The starting design was a helical minibinder of 68 residues, made against ribosome maturation factor RimM from Rhodothermales. It lay across several strands of the target and the loops beside them.

Target sequence: MERVDPDELLLMGYVARAHGVRGAFKVVPETDDPTRFETLETIYVGRSPETARPVRLERVQYQPTRRGLIVLLQVAEVTDRDAAQALRGLRVYARRSDLPPLAEGEFFLHDLIGLRVETEAGETVGTVIEVLEMPAHLIYVVGRPGRPHAMVPDVEVFVRELDLEGRRLVIRPIEGLLD

Starting design: MSYDDMTLNEKFLFLLNLALENGEELDEEDFTLKKFVERLEREIPDARREFDDYEDFAEKLERARRRR

Backbone model:
């Protein structure tokens, strides 16, 4: 079994829950183009890139929702509902070399550390010091001088712009969010 | 750690994750985090039970709390 450099793994999505009784499971995609799953023979599943393990992808299906497509996966190593349910909360990765060139906006999670966080009005909030991976979204942990960390979920209501080239994250906070 | 031990912000982050897992939209009508949490608690009455299945979430929160 070839070891994979964790820096080569690209986050593709998060395991939400089991689907059916034969080991399929739902994945909330982190990519704007979830049809990229169809090109893969191997995906990597785990809590982090450092611990993810390869599994052989056998089937890809899609479920439309109001927020976009949910991906339904069947892998060779997971063959019953209990095994699939045990995957809840894990991340799904692909090797960068197994994918076509990155679409605009795709990135490694570690590239988010250090982003300067500003409000839409231009007020400096702090710096991203950690990113927490939840099954349905990311959470930016924002370090601030002399104040507790803020936690900002990566959803359009709160995150208005992600500028990786400029190293900025623009947010729209509501009362209580930054407390 | 139980659901009721979480701060308001932590409850919000957990409840938001459950709503998004089900494909629900985040409504922009609420003006404060407290109102978001109160609404989501009404819409997800099983949240306490779901939290017990989500031990990884508590671990992530504990790690985030320890950073400076």
């Amino acid at each position: 079994m070839e070891r994979v450099d964790p820096d080569e793994l690209l986050l593709m999505g998060y395991v939400a829950r089991a689907h059916g009784v034969r080991g399929a499971f739902k994945v909330v995609p982190e990519t704007d183009d979830p049809t990229r799953f169809e090109t893969l023979e191997t995906i990597y599943v785990g809590r982090s890139p450092e611990t993810a393990r390869p599994v052989r992808l056998e089937r890809v299906q899609y479920q439309p929702t109001r927020r976009g497509l949910i991906v339904l996966l069947q892998v060779a190593e997971v063959t019953d509902r209990d095994a699939a349910q045990a995957l809840r909360g894990l991340r799904v990765y692909a090797r960068r070399s197994d994918l076509p060139p990155l679409a605009e906006g795709e990135f490694f999670l570690h590239d988010l550390i250090g982003l300067r966080v500003e409000t839409e009005a231009g007020e400096t909030v702090g710096t991203v010091i950690e990113v927490l991976e939840m099954p349905a979204h990311l959470i930016y942990v924002v370090g601030r001088p002399g104040r507790p960390h803020a936690m900002v979920p990566d959803v359009e209501v709160f995150v208005r712009e992600l500028d990786l080239e400029g190293r900025r994250l623009v947010i729209r906070p509501i009362e209580g969010l930054l407390d | 750690m139980s659901y009721d031990d979480m701060t308001l912000n932590e409850k919000f982050l957990f409840l938001l994750n459950l709503a998004l897992e089900n494909g629900e939209e985040l409504d922009e009508e609420d003006f404060t985090l407290k109102k978001f949490v109160e609404r989501l608690e009404r819409e997800i009455p099983d949240a306490r039970r779901e939290f017990d299945d989500y031990e990884d979430f508590a671990e992530k929160l504990e790690r985030a709390r320890r950073r400076r």

All structures and binding effects described here were predicted by computer, and none was measured. Mutated residues always belong to the binder, and the residues they touch belong to the target.

The binder's first helix ran over the target's His137, Ile139, Met151, Pro153 and Phe158. Its second helix met the loop from Ile174 to Leu177, and its fourth lay by Leu132 and Met134. Each round was compared with the parent sequence, the best design up to that point.

Round 1 tried Leu20His and Tyr54Asn. Leu20 had rested on the target's Arg67, Ala136 and His137, and Tyr54 on Arg88 and Pro135. The variant was predicted to bind worse and was dropped. His20 touched Ala136 and Val155, while Asn54 found no steady partner, suggesting that the polar replacements covered this surface less well.

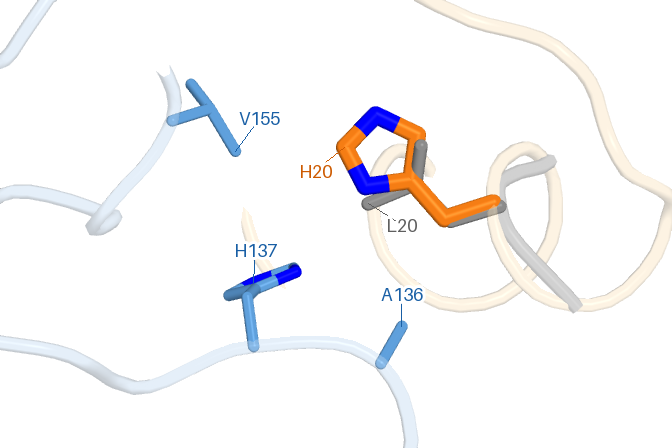
Leu20His near Ala136, His137 and Val155, with the old side chain gray, the new one orange and target residues blue. These views use one predicted model apiece and draw its polar contacts as dashes; the text goes by what most predictions agree on, which may be fewer bonds.

Round 2 combined Leu16Gly, at a contact with His137 and Pro153, and Leu26Ala, at a contact with Val155 and Val157. Predicted binding was far worse, with no reliable docking arrangement. Both mutations removed nonpolar surface, and glycine may also have loosened the helix.

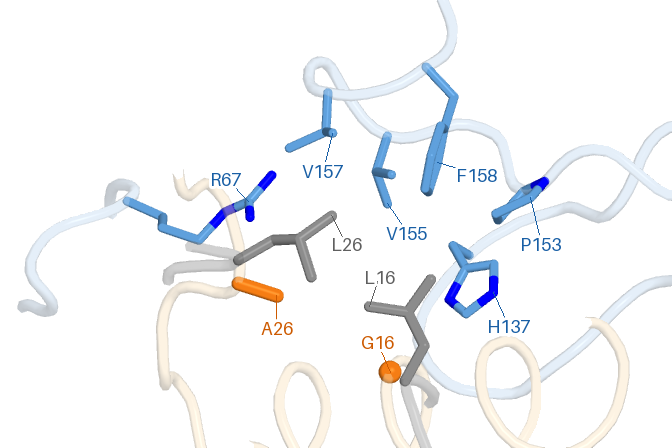
Leu16Gly and Leu26Ala near the target's His137, Pro153, Val155 and Val157.

Round 3 introduced Phe12Tyr, Gly23Ala and Lys60Pro. Phe12 had sat against Pro153 and Phe158, Gly23 had grazed Thr65 through Arg67, and Lys60 had hydrogen-bonded to the Glu133 backbone. This design was predicted to bind far worse and could not be placed confidently. Proline within a helix or a hydroxyl in a nonpolar patch could each be responsible.

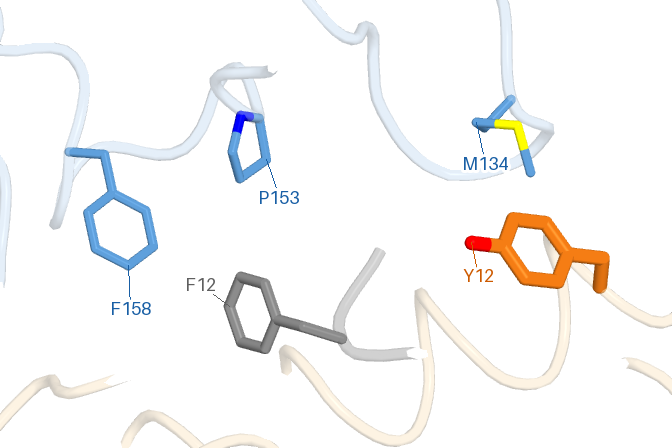
Phe12Tyr overlaid on the parent's pose, near the target's Pro153 and Phe158.

In round 4 came Leu8Arg, Leu13Ala and Ala64Val. Leu8 had no steady partner, Leu13 lay on Ile139, Met151 and Pro153, and Ala64 touched Leu132. The trio was predicted to bind better and became the parent sequence. The binder shifted, Ala13 gained a backbone hydrogen bond to His137, and Val64 reached Glu130, Val141 and His149, while Arg8 stayed free. Less bulk at 13 and more at 64 may have seated the helices better.

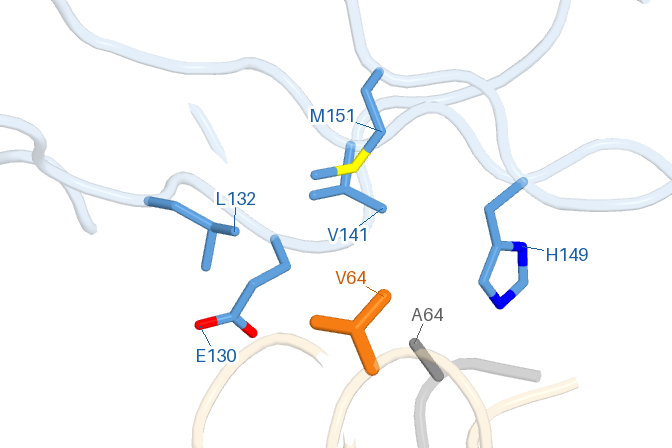
Ala64Val among the target's Glu130, Leu132, Val141 and His149.

Round 5 tested Phe14Met, Glu21Leu and Leu33Arg. Phe14 had brushed Met134, Glu21 had touched Pro135, and Leu33 had lain on Gly176 and Leu177 with a backbone hydrogen bond to Glu175. The result was predicted to bind far worse. Leu21 added contacts with Ala16 and Arg88, but Arg33 lost Glu175 and Leu177, and the shifted binder lost the bond from Ala13 to His137. Disturbing these anchors probably outweighed the new packing.

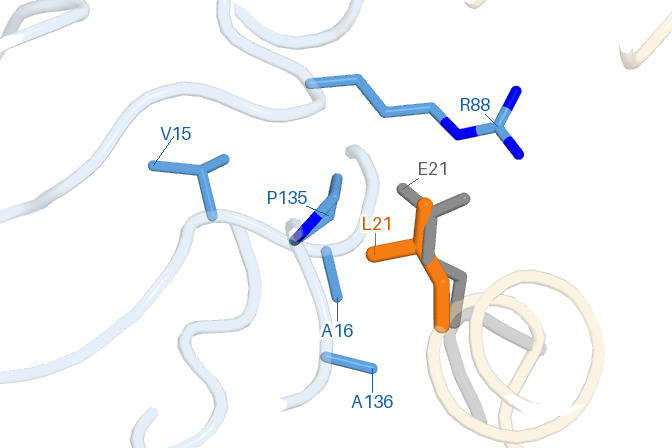
Glu21Leu near the target's Ala16, Arg88 and Pro135.

Round 6 brought Asn9Asp, Phe31Tyr and Tyr54Trp. Asn9 had hydrogen-bonded to the Met151 backbone, Phe31 had touched Ile174, and Tyr54 had covered Met134 and Pro135. Binding was predicted to be far worse, and no dependable pose emerged. Aspartate lacks asparagine's hydrogen-bond donor, which offers one possible explanation.

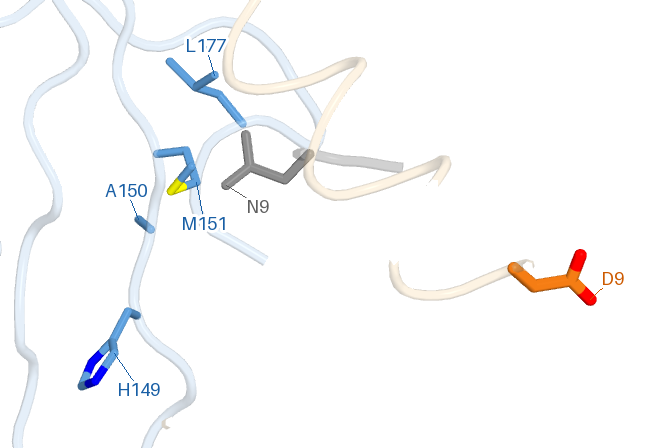
Asn9Asp overlaid on the parent's pose, near the target's Met151 and Leu177.

Round 7 made Asp53Glu, away from the interface, Tyr54Ala, at the Met134 and Pro135 contact, and Phe57Tyr, against Leu132, Met134 and Ile139. Predicted binding was about the same, so the parent stayed. Ala54 touched nothing steadily, and Tyr57 met Met134 and Met151. The ring at 54 therefore seemed dispensable in this design.

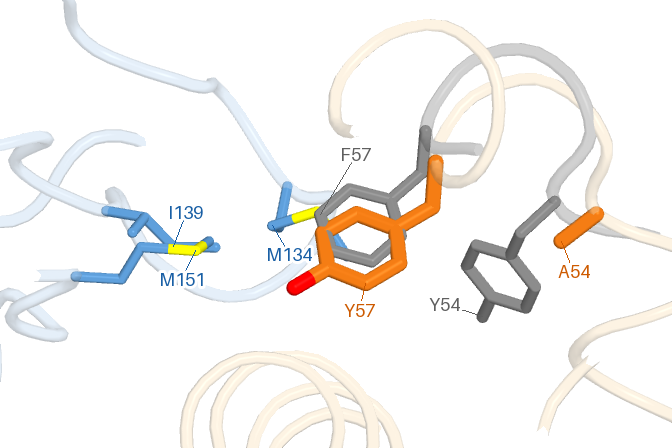
Phe57Tyr and Tyr54Ala with the target's Met134, Ile139 and Met151.

Round 8 altered the fourth helix with Phe57Val, Glu59Asp and Leu61Asp. Phe57 had packed as just described, Glu59 had been free, and Leu61 had touched Met151. The variant was predicted to bind far worse, with no trustworthy pose. Losing the ring and putting a charge beside methionine probably spoiled this nonpolar face.

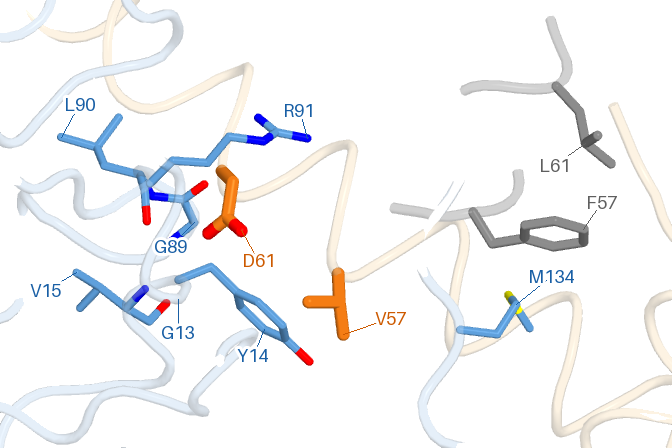
Phe57Val and Leu61Asp overlaid on the parent's pose, with the target's Tyr14, Arg91 and Met134.

Round 9 tried Ala13Val, Leu16Val and Lys34Glu. Ala13 had contacted His137 and Ile139, Leu16 had lain on His137, Pro153 and Val155, and Lys34 had no steady partner. Predicted to bind better, this became the parent sequence. Val13 regained Met151 and Pro153 while keeping the backbone bond to His137, Val16 retained His137 and Pro153, and Glu34 stayed free. Valine seemed to fill the space at 13 without crowding it.

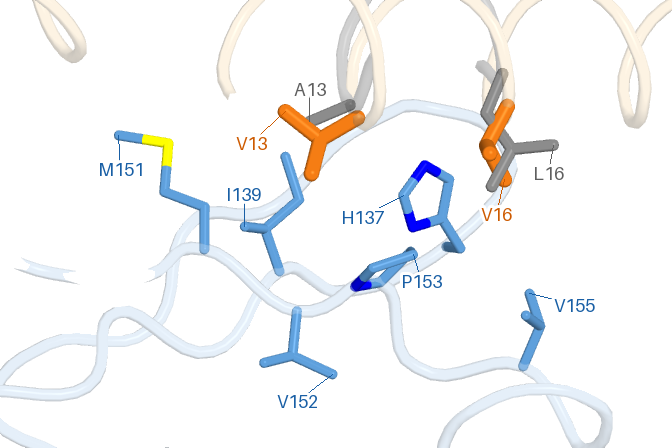
Ala13Val and Leu16Val over the target's His137, Ile139, Met151 and Pro153.

Round 10 paired Phe12Trp with Phe31Tyr. Phe12 had rested on Pro153, Phe158 and Leu177, while Phe31 had grazed Ile174 and Glu175. The pair was predicted to bind worse. Trp12 reached the loop from Ile174 to Leu177 but left Pro153, and Val13 and Val16 lost their hold on His137. Tyr31 only brushed Ile174. The larger ring may have levered the first helix out of place.

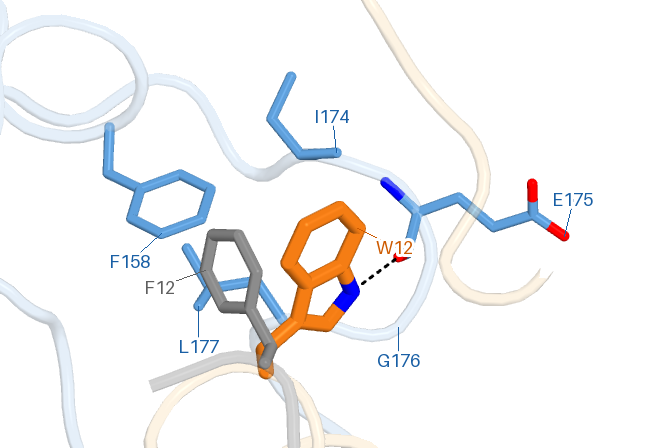
Phe12Trp beside the target's Phe158, Ile174, Glu175 and Leu177.

Round 11 introduced Val16Arg, Asn17Phe and Phe57Tyr. Val16 had touched His137 and Pro153, Asn17 had hydrogen-bonded to Ala136 and His137, and Phe57 had met Met134 and Ile139. A far worse binder was predicted. Arg16 bonded to His137 but left Pro153, Phe17 lay on Met134 and Pro135 without hydrogen bonds, and Tyr57 kept Met134. Since round 7 had tolerated Tyr57, the bulky first-helix mutations were the likelier cause.

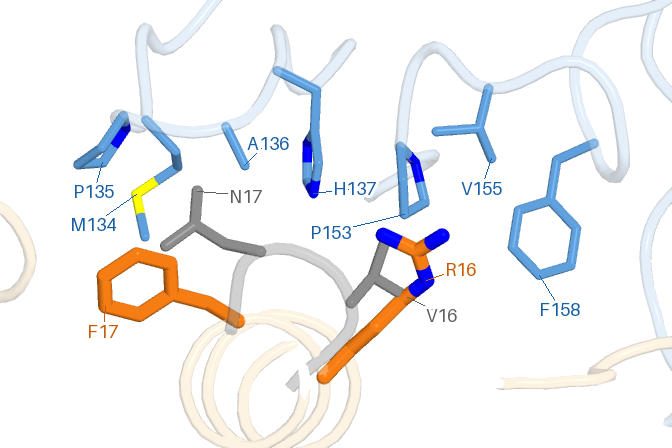
Asn17Phe and Val16Arg near the target's Met134, Pro135, His137 and Val155.

Round 12 tested Val13Leu, Leu26Phe and Leu33Met. Val13 had sat on Ile139, Met151 and Pro153, Leu26 on Val155, and Leu33 on Ile174 and Gly176. The design was predicted to bind worse. All three kept their partners and Met33 added Leu177, but Asn9 lost Met151 and Val16 lost Pro153, hinting that extra bulk had displaced neighbors.

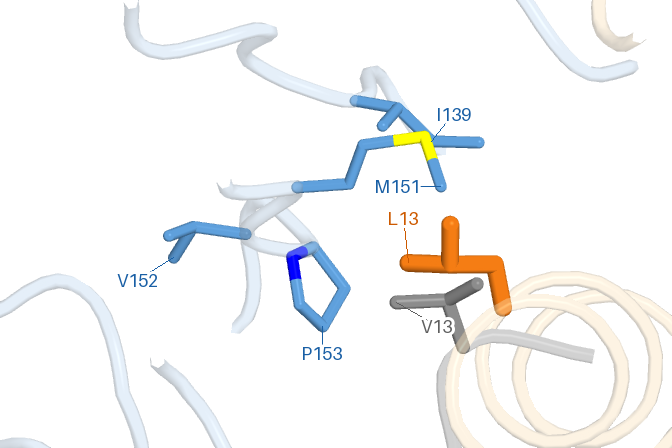
Val13Leu against the target's Ile139, Met151 and Pro153.

Round 13 repeated Val13Leu at the same site, now with Thr32Asp, where threonine had touched Glu175. Binding was again predicted to be worse. Asp32 made only glancing contact, perhaps repelled by Glu175. Leu13 kept its partners, but Asn9 once more left Met151, strengthening the suspicion that leucine was too large here.

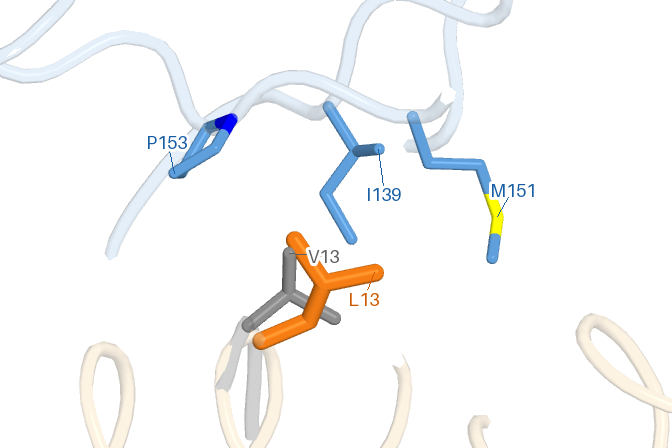
Val13Leu with the target's Ile139, Met151 and Pro153.

Round 14 combined Asn9Tyr, at the hydrogen bond to Met151, with Phe57Tyr, against Met134 and Ile139, and Glu59Val, off the interface. This variant was predicted to bind far worse. Tyr9 still bonded to Met151 and Tyr57 touched Met134 and Pro135, but Val13 lost His137 and Pro153. The ring at 9 may have pushed the helix away.

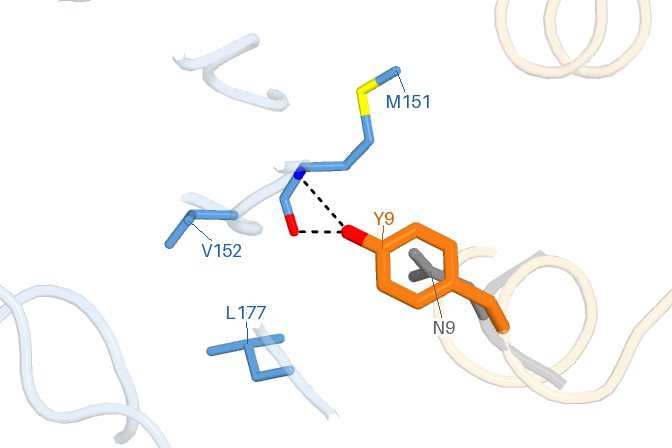
Asn9Tyr near the target's Met151, Val152 and Leu177.

Round 15 made Phe12Leu and Phe31Tyr, replacing the ring on Pro153, Phe158 and Leu177 and the one grazing Ile174 and Glu175. The pair was predicted to bind better and became the parent sequence. Leu12 kept Pro153 and Phe158, Tyr31 formed a backbone hydrogen bond with Glu175, and the binder's Glu28 gained a salt bridge to Arg160. Round 10 differed only at position 12, so leucine was favored over tryptophan, probably for its smaller size.

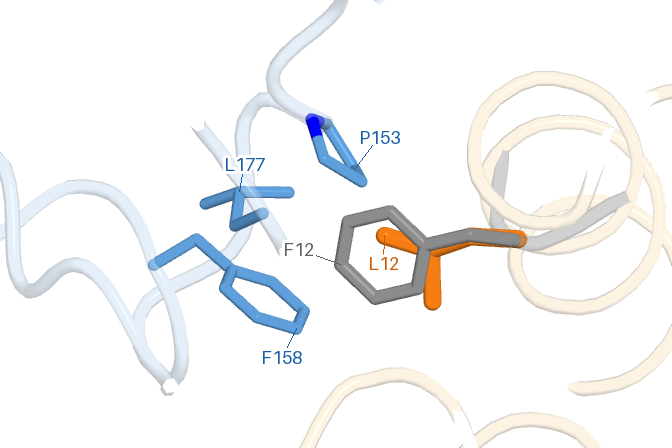
Phe12Leu near the target's Pro153, Phe158 and Leu177.

Round 16 tried Leu18Asn, Leu20Ile and Glu50Pro. Of the old residues, only Leu20 had steady partners, Ala136 and His137. Predicted binding was worse. Ile20 kept both, so the mutated residues' contacts did not explain the decline, though proline may have strained the third helix.

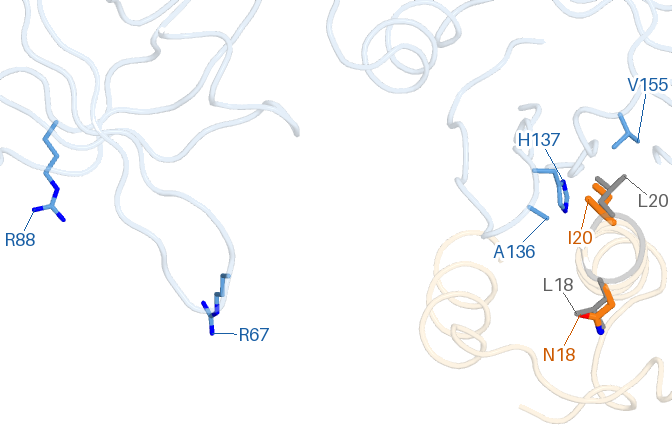
Leu20Ile and Leu18Asn near the target's Ala136 and His137.

Round 17 introduced Asn17Ser, Tyr31Glu and Val64Asn. Asn17 had bonded to Ala136 and His137, Tyr31 had bonded to Glu175, and Val64 had packed against Leu132, Val141 and His149. The variant was predicted to bind far worse. All three replacements merely skimmed the target, apparently weakening three separate anchors at once.

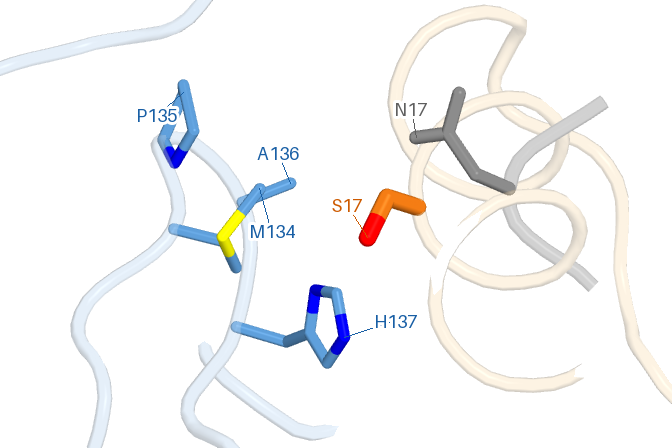
Asn17Ser beside the target's Met134, Ala136 and His137.

The best design was thus the one from round 15, carrying Leu8Arg, Phe12Leu, Leu13Val, Leu16Val, Phe31Tyr, Lys34Glu and Ala64Val. It had a confidently modelled interface and was predicted to bind far better than the start.

Final design: MSYDDMTRNEKLVFLVNLALENGEELDEEDYTLEKFVERLEREIPDARREFDDYEDFAEKLERVRRRR

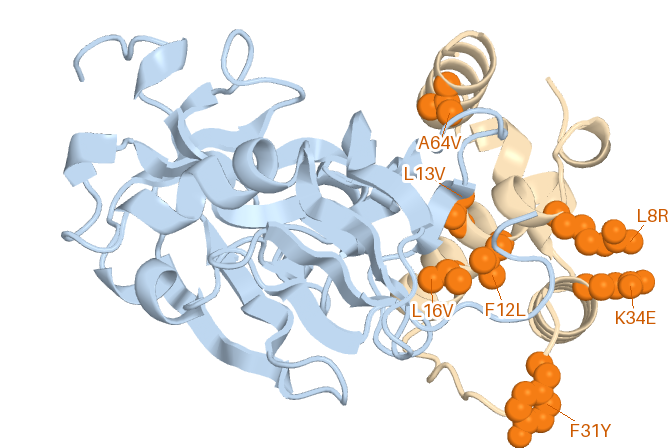
The final complex, with the target pale blue, the binder pale orange and side chains that differ from the start as orange spheres.

Although mutations were never tested singly, the predictions favored compact nonpolar side chains along the binder's first helix: leucine at 12 and 20 and valine at 13 and 16, covering the target's His137, Ile139, Met151, Pro153 and Phe158. Asparagines at 9 and 17 pinned that helix to the target's backbone. Binder positions 31 and 33 made backbone bonds to Glu175, with leucine retained at 33. The fourth helix did best with an aromatic ring at 57, leucine at 61 and valine at 64, and salt bridges to the target's Arg66, Glu130 and Arg160 lined the rim. The predictions argued against extra bulk on the first helix's contact face, glycine or proline within helices, charges in nonpolar contacts, and any loss of the hydrogen bonds to His137.